Fitting a minibinder to a MarR family regulator

The binder covers a mostly helical surface of a DNA-binding MarR family transcriptional regulator from Mycobacteriales. The surface mixes exposed tryptophans, prolines and isoleucines with arginines and acidic side chains.

The target sequence is: MAEEDLVDLFDHLVRVEILLWNAVERRLRDDHAMPLPWFEMMRVADRPGGARVRDIAEALTITEGGASKIVDRVQAAGHAERRRDPTDGRSSRITLTPSGVRGLRAATESVRAELAERIGAVLGADSVDRLDATLRLLRAANLSAAPTAEPTKE

The starting design, an 84-residue helical minibinder, is: MKEYVEKLQELKEKFINSEDKEEVHKEIMELGKKVKKFLDENSDYSLDLLLEFEKIFNEYLEYILKNAPQYAVEAHRMMLAILY

All structures and binding outcomes here come from computation, and none has been measured.

The binder's third helix runs past target residues N22, R26, R29 and W38, while its fourth lies against the target's W21. Mutations are always in the binder, and each variant is compared with the current lead, initially the starting design.

The first variant, E62A, leaves predicted binding about the same. In the third helix, E62 lies against the target's R26 and forms a salt bridge with it, whereas alanine only grazes R26 and N22. Elsewhere, binder N58 gains a hydrogen bond to target E25, and binder L83 loses a backbone hydrogen bond to target R73. The salt bridge appears dispensable, but the lead keeps E62.

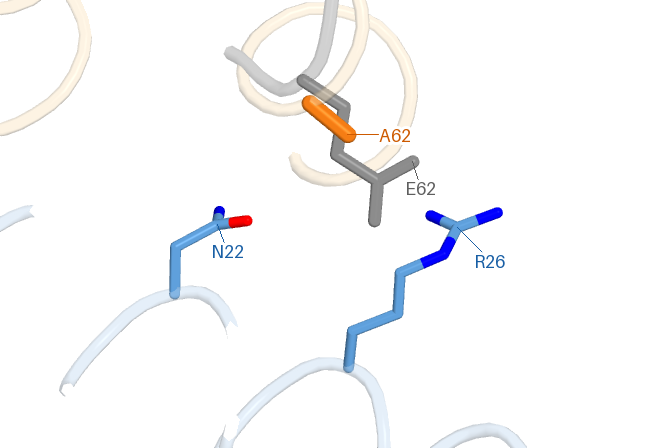
E62A beside target N22 and R26, with the old side chain in gray, the new one in orange and target residues in blue. Each close-up shows one of several predicted models, with close polar atoms joined by dashes; a bond that most other predictions lack is treated as absent in the text.

Reversing the charge with E62R also makes little difference to predicted binding. Arginine rests against the target's R26 despite their like charges, and the bond from binder N58 to target E25 appears again. Position 62 seems indifferent to charge, perhaps because water screens it.

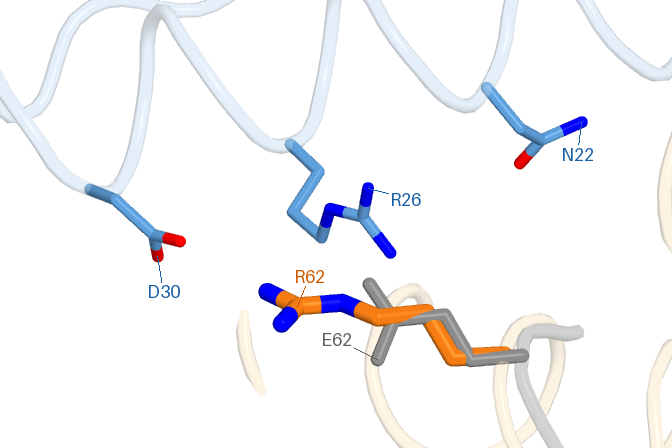
E62R with target N22, R26 and D30.

With L51W and Y84I together, predicted binding is much weaker. In the lead, L51 in the third helix sits on the target's P35 and W38. The terminal Y84 nestles against target P37, I62 and I70 and hydrogen-bonds to target E40. The variant cannot be placed reliably on the target, so its contacts are unknown and neither mutation can be singled out.

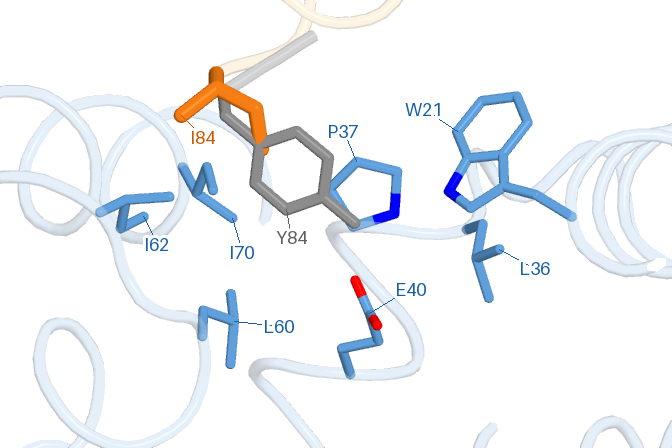
Y84I with target W21, P37, E40, I62 and I70.

L47Y brings no appreciable change in predicted binding. Near the start of the third helix, leucine touches the target's W38, R73 and A76. Tyrosine keeps R73 and A76 but leaves W38, a contact that seems not to be essential. The lead retains leucine.

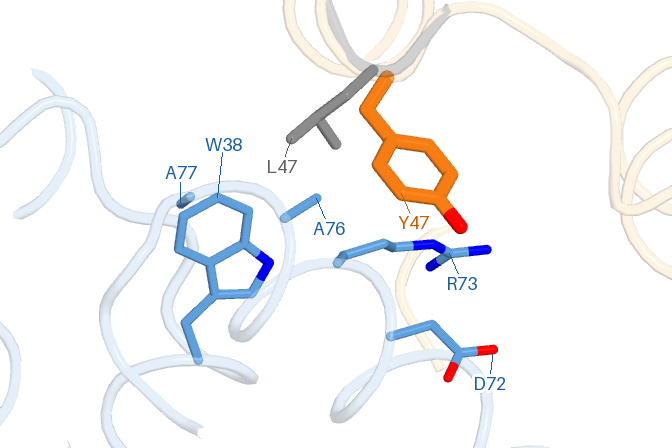
L47Y with target W38, R73, A76 and A77.

Combining D40E and Y60F gives essentially unchanged predicted binding. The binder's residue 40, in the second helix, only brushes target K69 with either acidic side chain. Its residue 60, in the third helix, makes no lasting target contact with or without the hydroxyl.

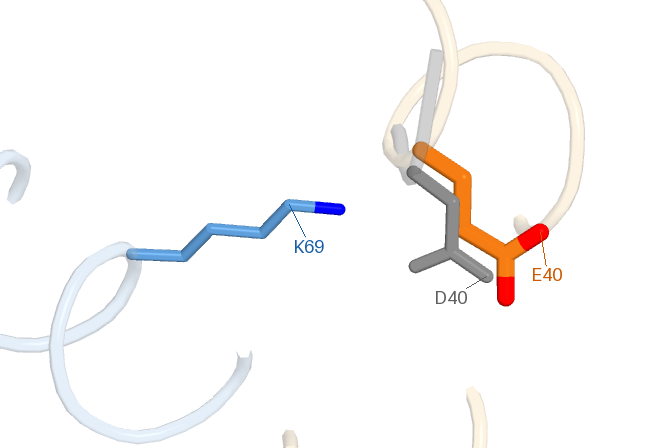
D40E beside target K69.

When L39Y is paired with E54K, predicted binding is weaker. In the second helix, L39 hardly reaches the target's R73, while Y39 makes a backbone hydrogen bond with it. In the third, lysine gives up the salt bridge from E54 to target R29 and only skims R29 and E25. The surroundings shift too: binder Y45 trades its hydrogen bond to R73 for packing, and binder L47 and L50 lose R73, although L47 and L51 gain target P35 and A33, respectively. Either the lost charge pair or this rearrangement could be responsible.

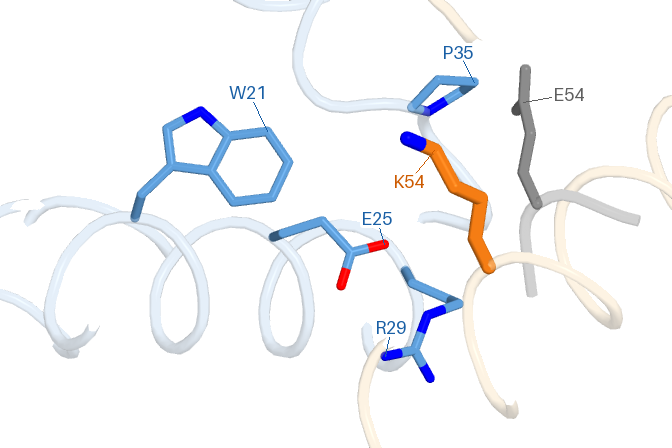
E54K with target E25, R29 and P35.

Predicted binding holds level with S43D. Neither serine nor aspartate at this loop position engages the target consistently, so the added charge has no steady partner.

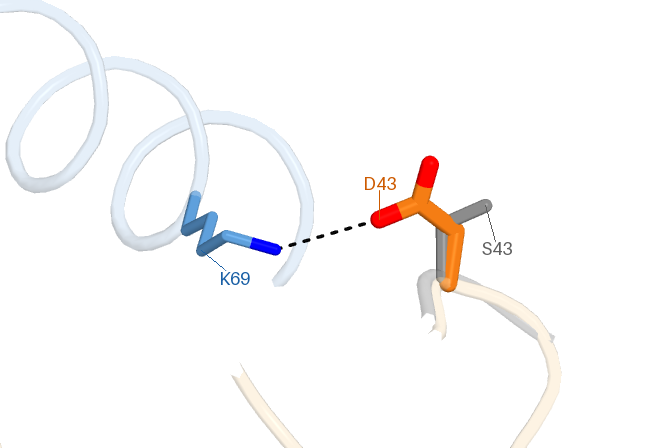
S43D and target K69.

Y84L on its own makes predicted binding much weaker. Leucine still touches the target's P37 and I62, but loses I70 and cannot hydrogen-bond to target E40. Tyrosine probably suits this site because its ring spans the nonpolar residues while its hydroxyl reaches the carboxylate.

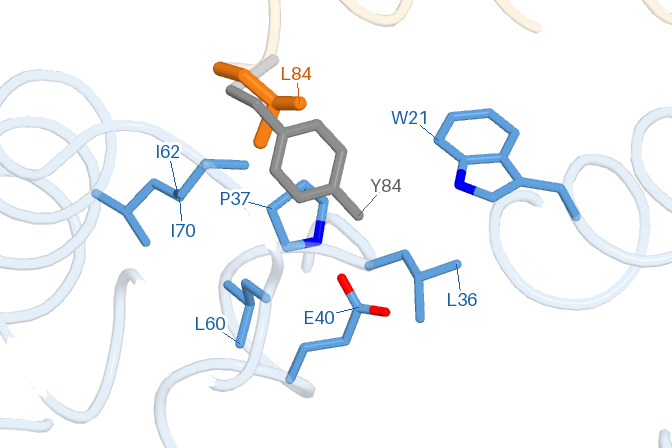
Y84L with target P37, E40, I62 and I70.

For L65F, predicted binding is comparable to that of the current lead. Late in the third helix, leucine contacts the target's I18 and N22, and the larger ring adds L19. Binder N58 again bonds to target E25. There appears to be room here but no reward for filling it, and L65 stays.

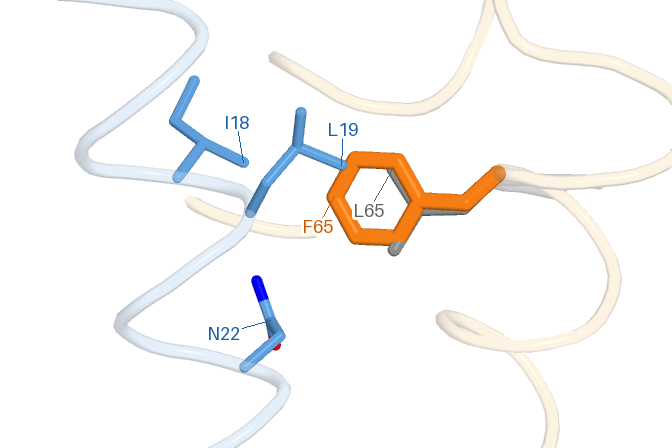
L65F with target I18, L19 and N22.

Y84Q gives weaker predicted binding. Of tyrosine's target partners, glutamine retains only I62, and its amide does not restore the bond to E40. Polarity alone seems no substitute for the ring and hydroxyl together. The contacts do not explain why glutamine costs less than leucine.

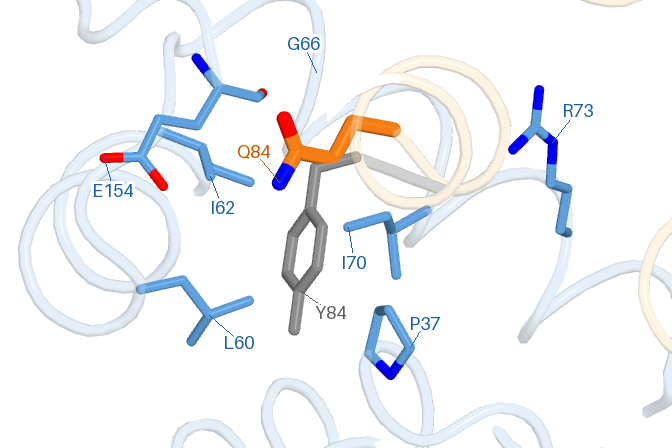
Y84Q with target P37, I62, I70 and R73.

With L47W, predicted binding is weaker. Like tyrosine at this position, tryptophan keeps the target's R73 and A76 and loses W38. This time, however, binder Y45 also loses its hydrogen bond to R73. Since tyrosine is tolerated, the likelier cause is that the bulkier indole disturbs this neighboring bond.

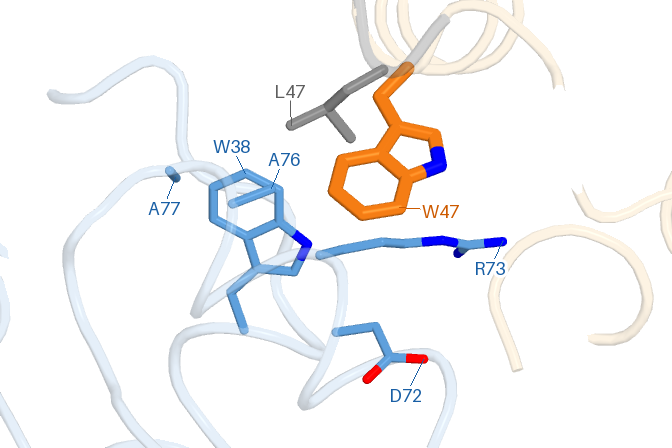
L47W with target W38, R73, A76 and A77.

The pair L47D and H76F yields weaker predicted binding. Aspartate exchanges leucine's nonpolar contacts for a salt bridge to the target's R73, which binder E54 also engages, while binder Y45 and L83 lose their hydrogen bonds to it. In the fourth helix, phenylalanine preserves histidine's packing against target I18 and W21 and touches E17, but can no longer hydrogen-bond to it. The cost cannot be divided between the mutations, though the new salt bridges do not offset it.

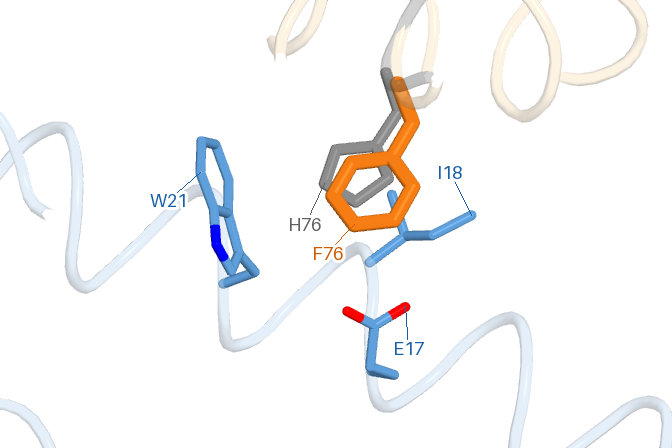
H76F with target E17, I18 and W21.

L61H has little effect on predicted binding. In the third helix, leucine leans on the target's N22. Histidine does the same and adds a hydrogen bond to it, and binder N58 bonds to target E25. These polar gains may merely replace bonds to water, and the mutation is not kept.

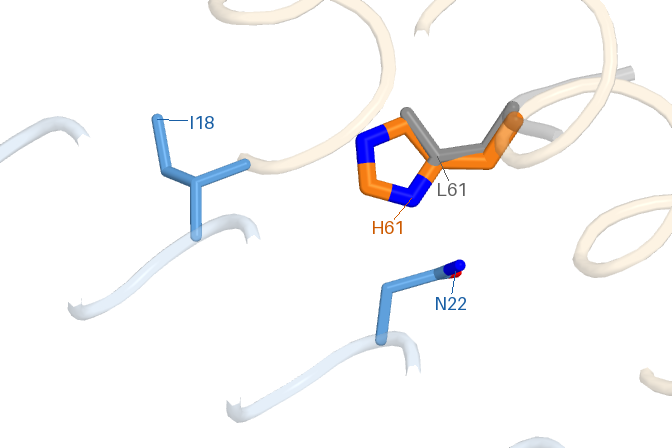
L61H with target I18 and N22.

After M79I, predicted binding is much as before. Both side chains meet the target's W21 from the fourth helix, and binder L61 now touches W21 as well. Either nonpolar residue seems adequate against the indole, and the current lead is still the starting design.

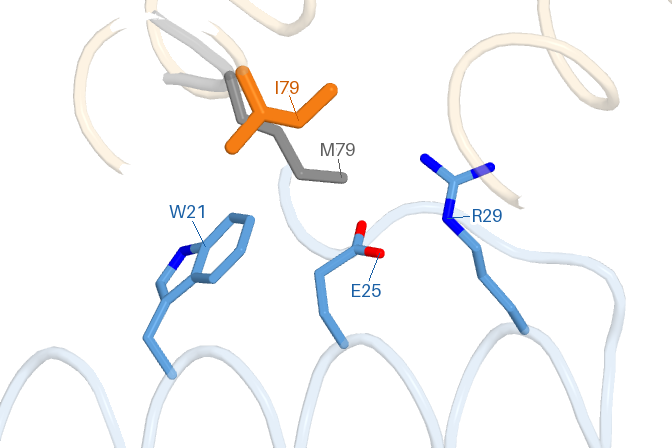
M79I with target W21, E25 and R29.

L61M makes predicted binding stronger. Methionine rests on the target's N22 just as leucine does, so the differences lie elsewhere. Binder N58 now packs against target R26, binder M79 against target E25 and binder Y84 against target W21, while binder L83 loses its backbone bond to target R73. The flexible, unbranched side chain may let the helices settle more closely onto the surface. This variant becomes the current lead.

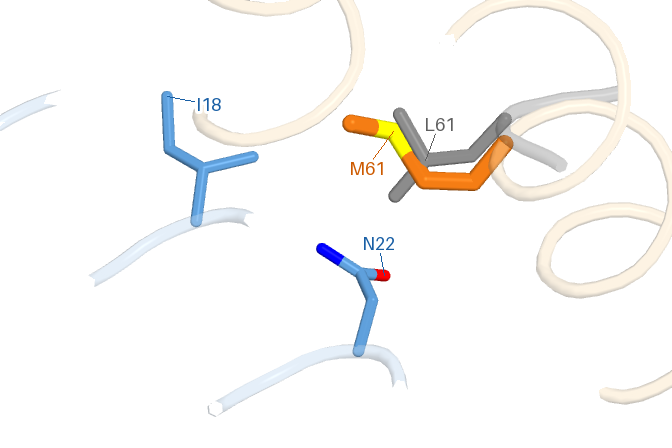
L61M with target I18 and N22.

Adding L83Q gives stronger predicted binding. At the end of the fourth helix, leucine lies against the target's W21 and P37. Glutamine keeps P37, gives up W21 and hydrogen-bonds to target E25 and R29, while binder M79 loses its contact with E25. An amide can both donate and accept hydrogen bonds, which probably suits this neighboring acid and base. The current lead now carries L61M and L83Q.

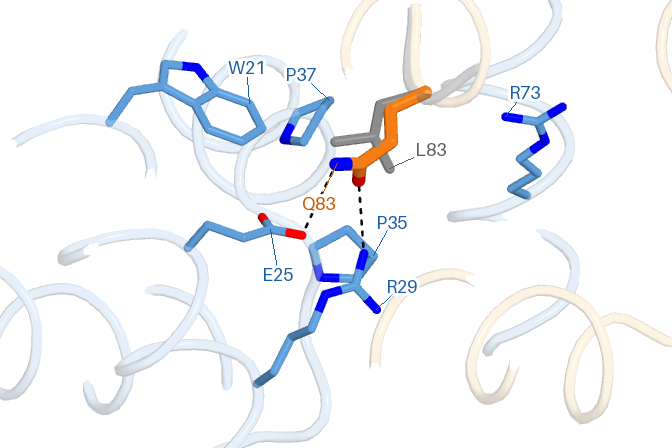
L83Q with target W21, E25, R29 and P37.

With N58Q and M79F added to that lead, predicted binding is stronger. In the third helix, the longer glutamine extends the contact with the target's R26 to include R29. Phenylalanine keeps target W21 and also reaches E25, and binder K55 gains a salt bridge to target D30. Broader coverage plausibly explains the gain, but neither mutation is tested alone. Both are kept.

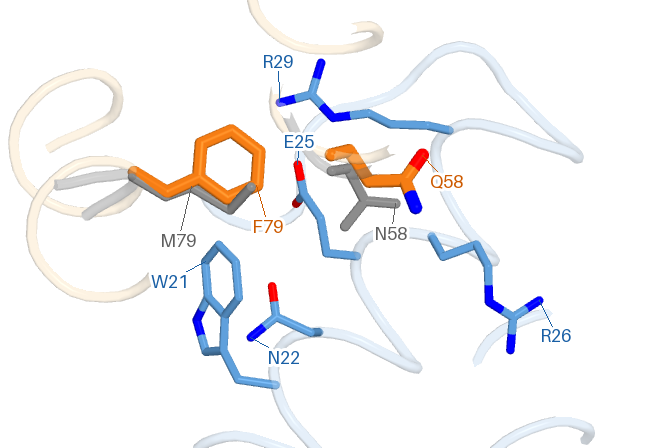
N58Q and M79F with target W21, E25, R26 and R29.

The best design thus carries N58Q, L61M, M79F and L83Q. Its modelled interface is confident, and its predicted binding is much stronger than at the start.

Its sequence is: MKEYVEKLQELKEKFINSEDKEEVHKEIMELGKKVKKFLDENSDYSLDLLLEFEKIFQEYMEYILKNAPQYAVEAHRMFLAIQY

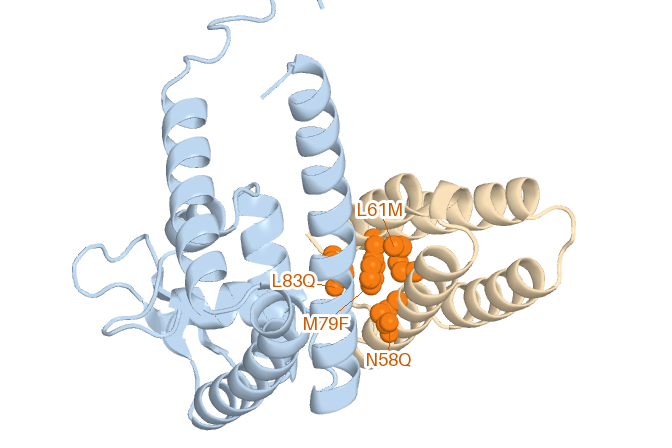
The final complex, with the target in pale blue, the binder in pale orange and side chains that differ from the start as orange spheres.

Against this target, the predictions favor tyrosine at binder position 84, with its ring among target W21, P37, I62 and I70 and its hydroxyl at target E40. They favor glutamine at 83 to link target E25 and R29, and methionine at 61, whose effect seems indirect. Glutamine at 58 and phenylalanine at 79 are supported as a pair. Binder H76, F79 and L80 cover the target's W21, binder L47 and L51 provide nonpolar contact with its W38, and binder E54 and K55 complement its R29 and D30.

The predictions argue against leucine or glutamine at binder position 84 and tryptophan at 47. Changes around the target's R73 call for care, since every variant that loses the hydrogen bond from binder Y45 has weaker predicted binding. L51W, Y84I, L39Y, E54K, L47D and H76F are disfavored only in the pairs tested. Binder positions 40, 43, 60, 62 and 65 tolerate the substitutions tried, and an extra contact does not by itself make predicted binding stronger.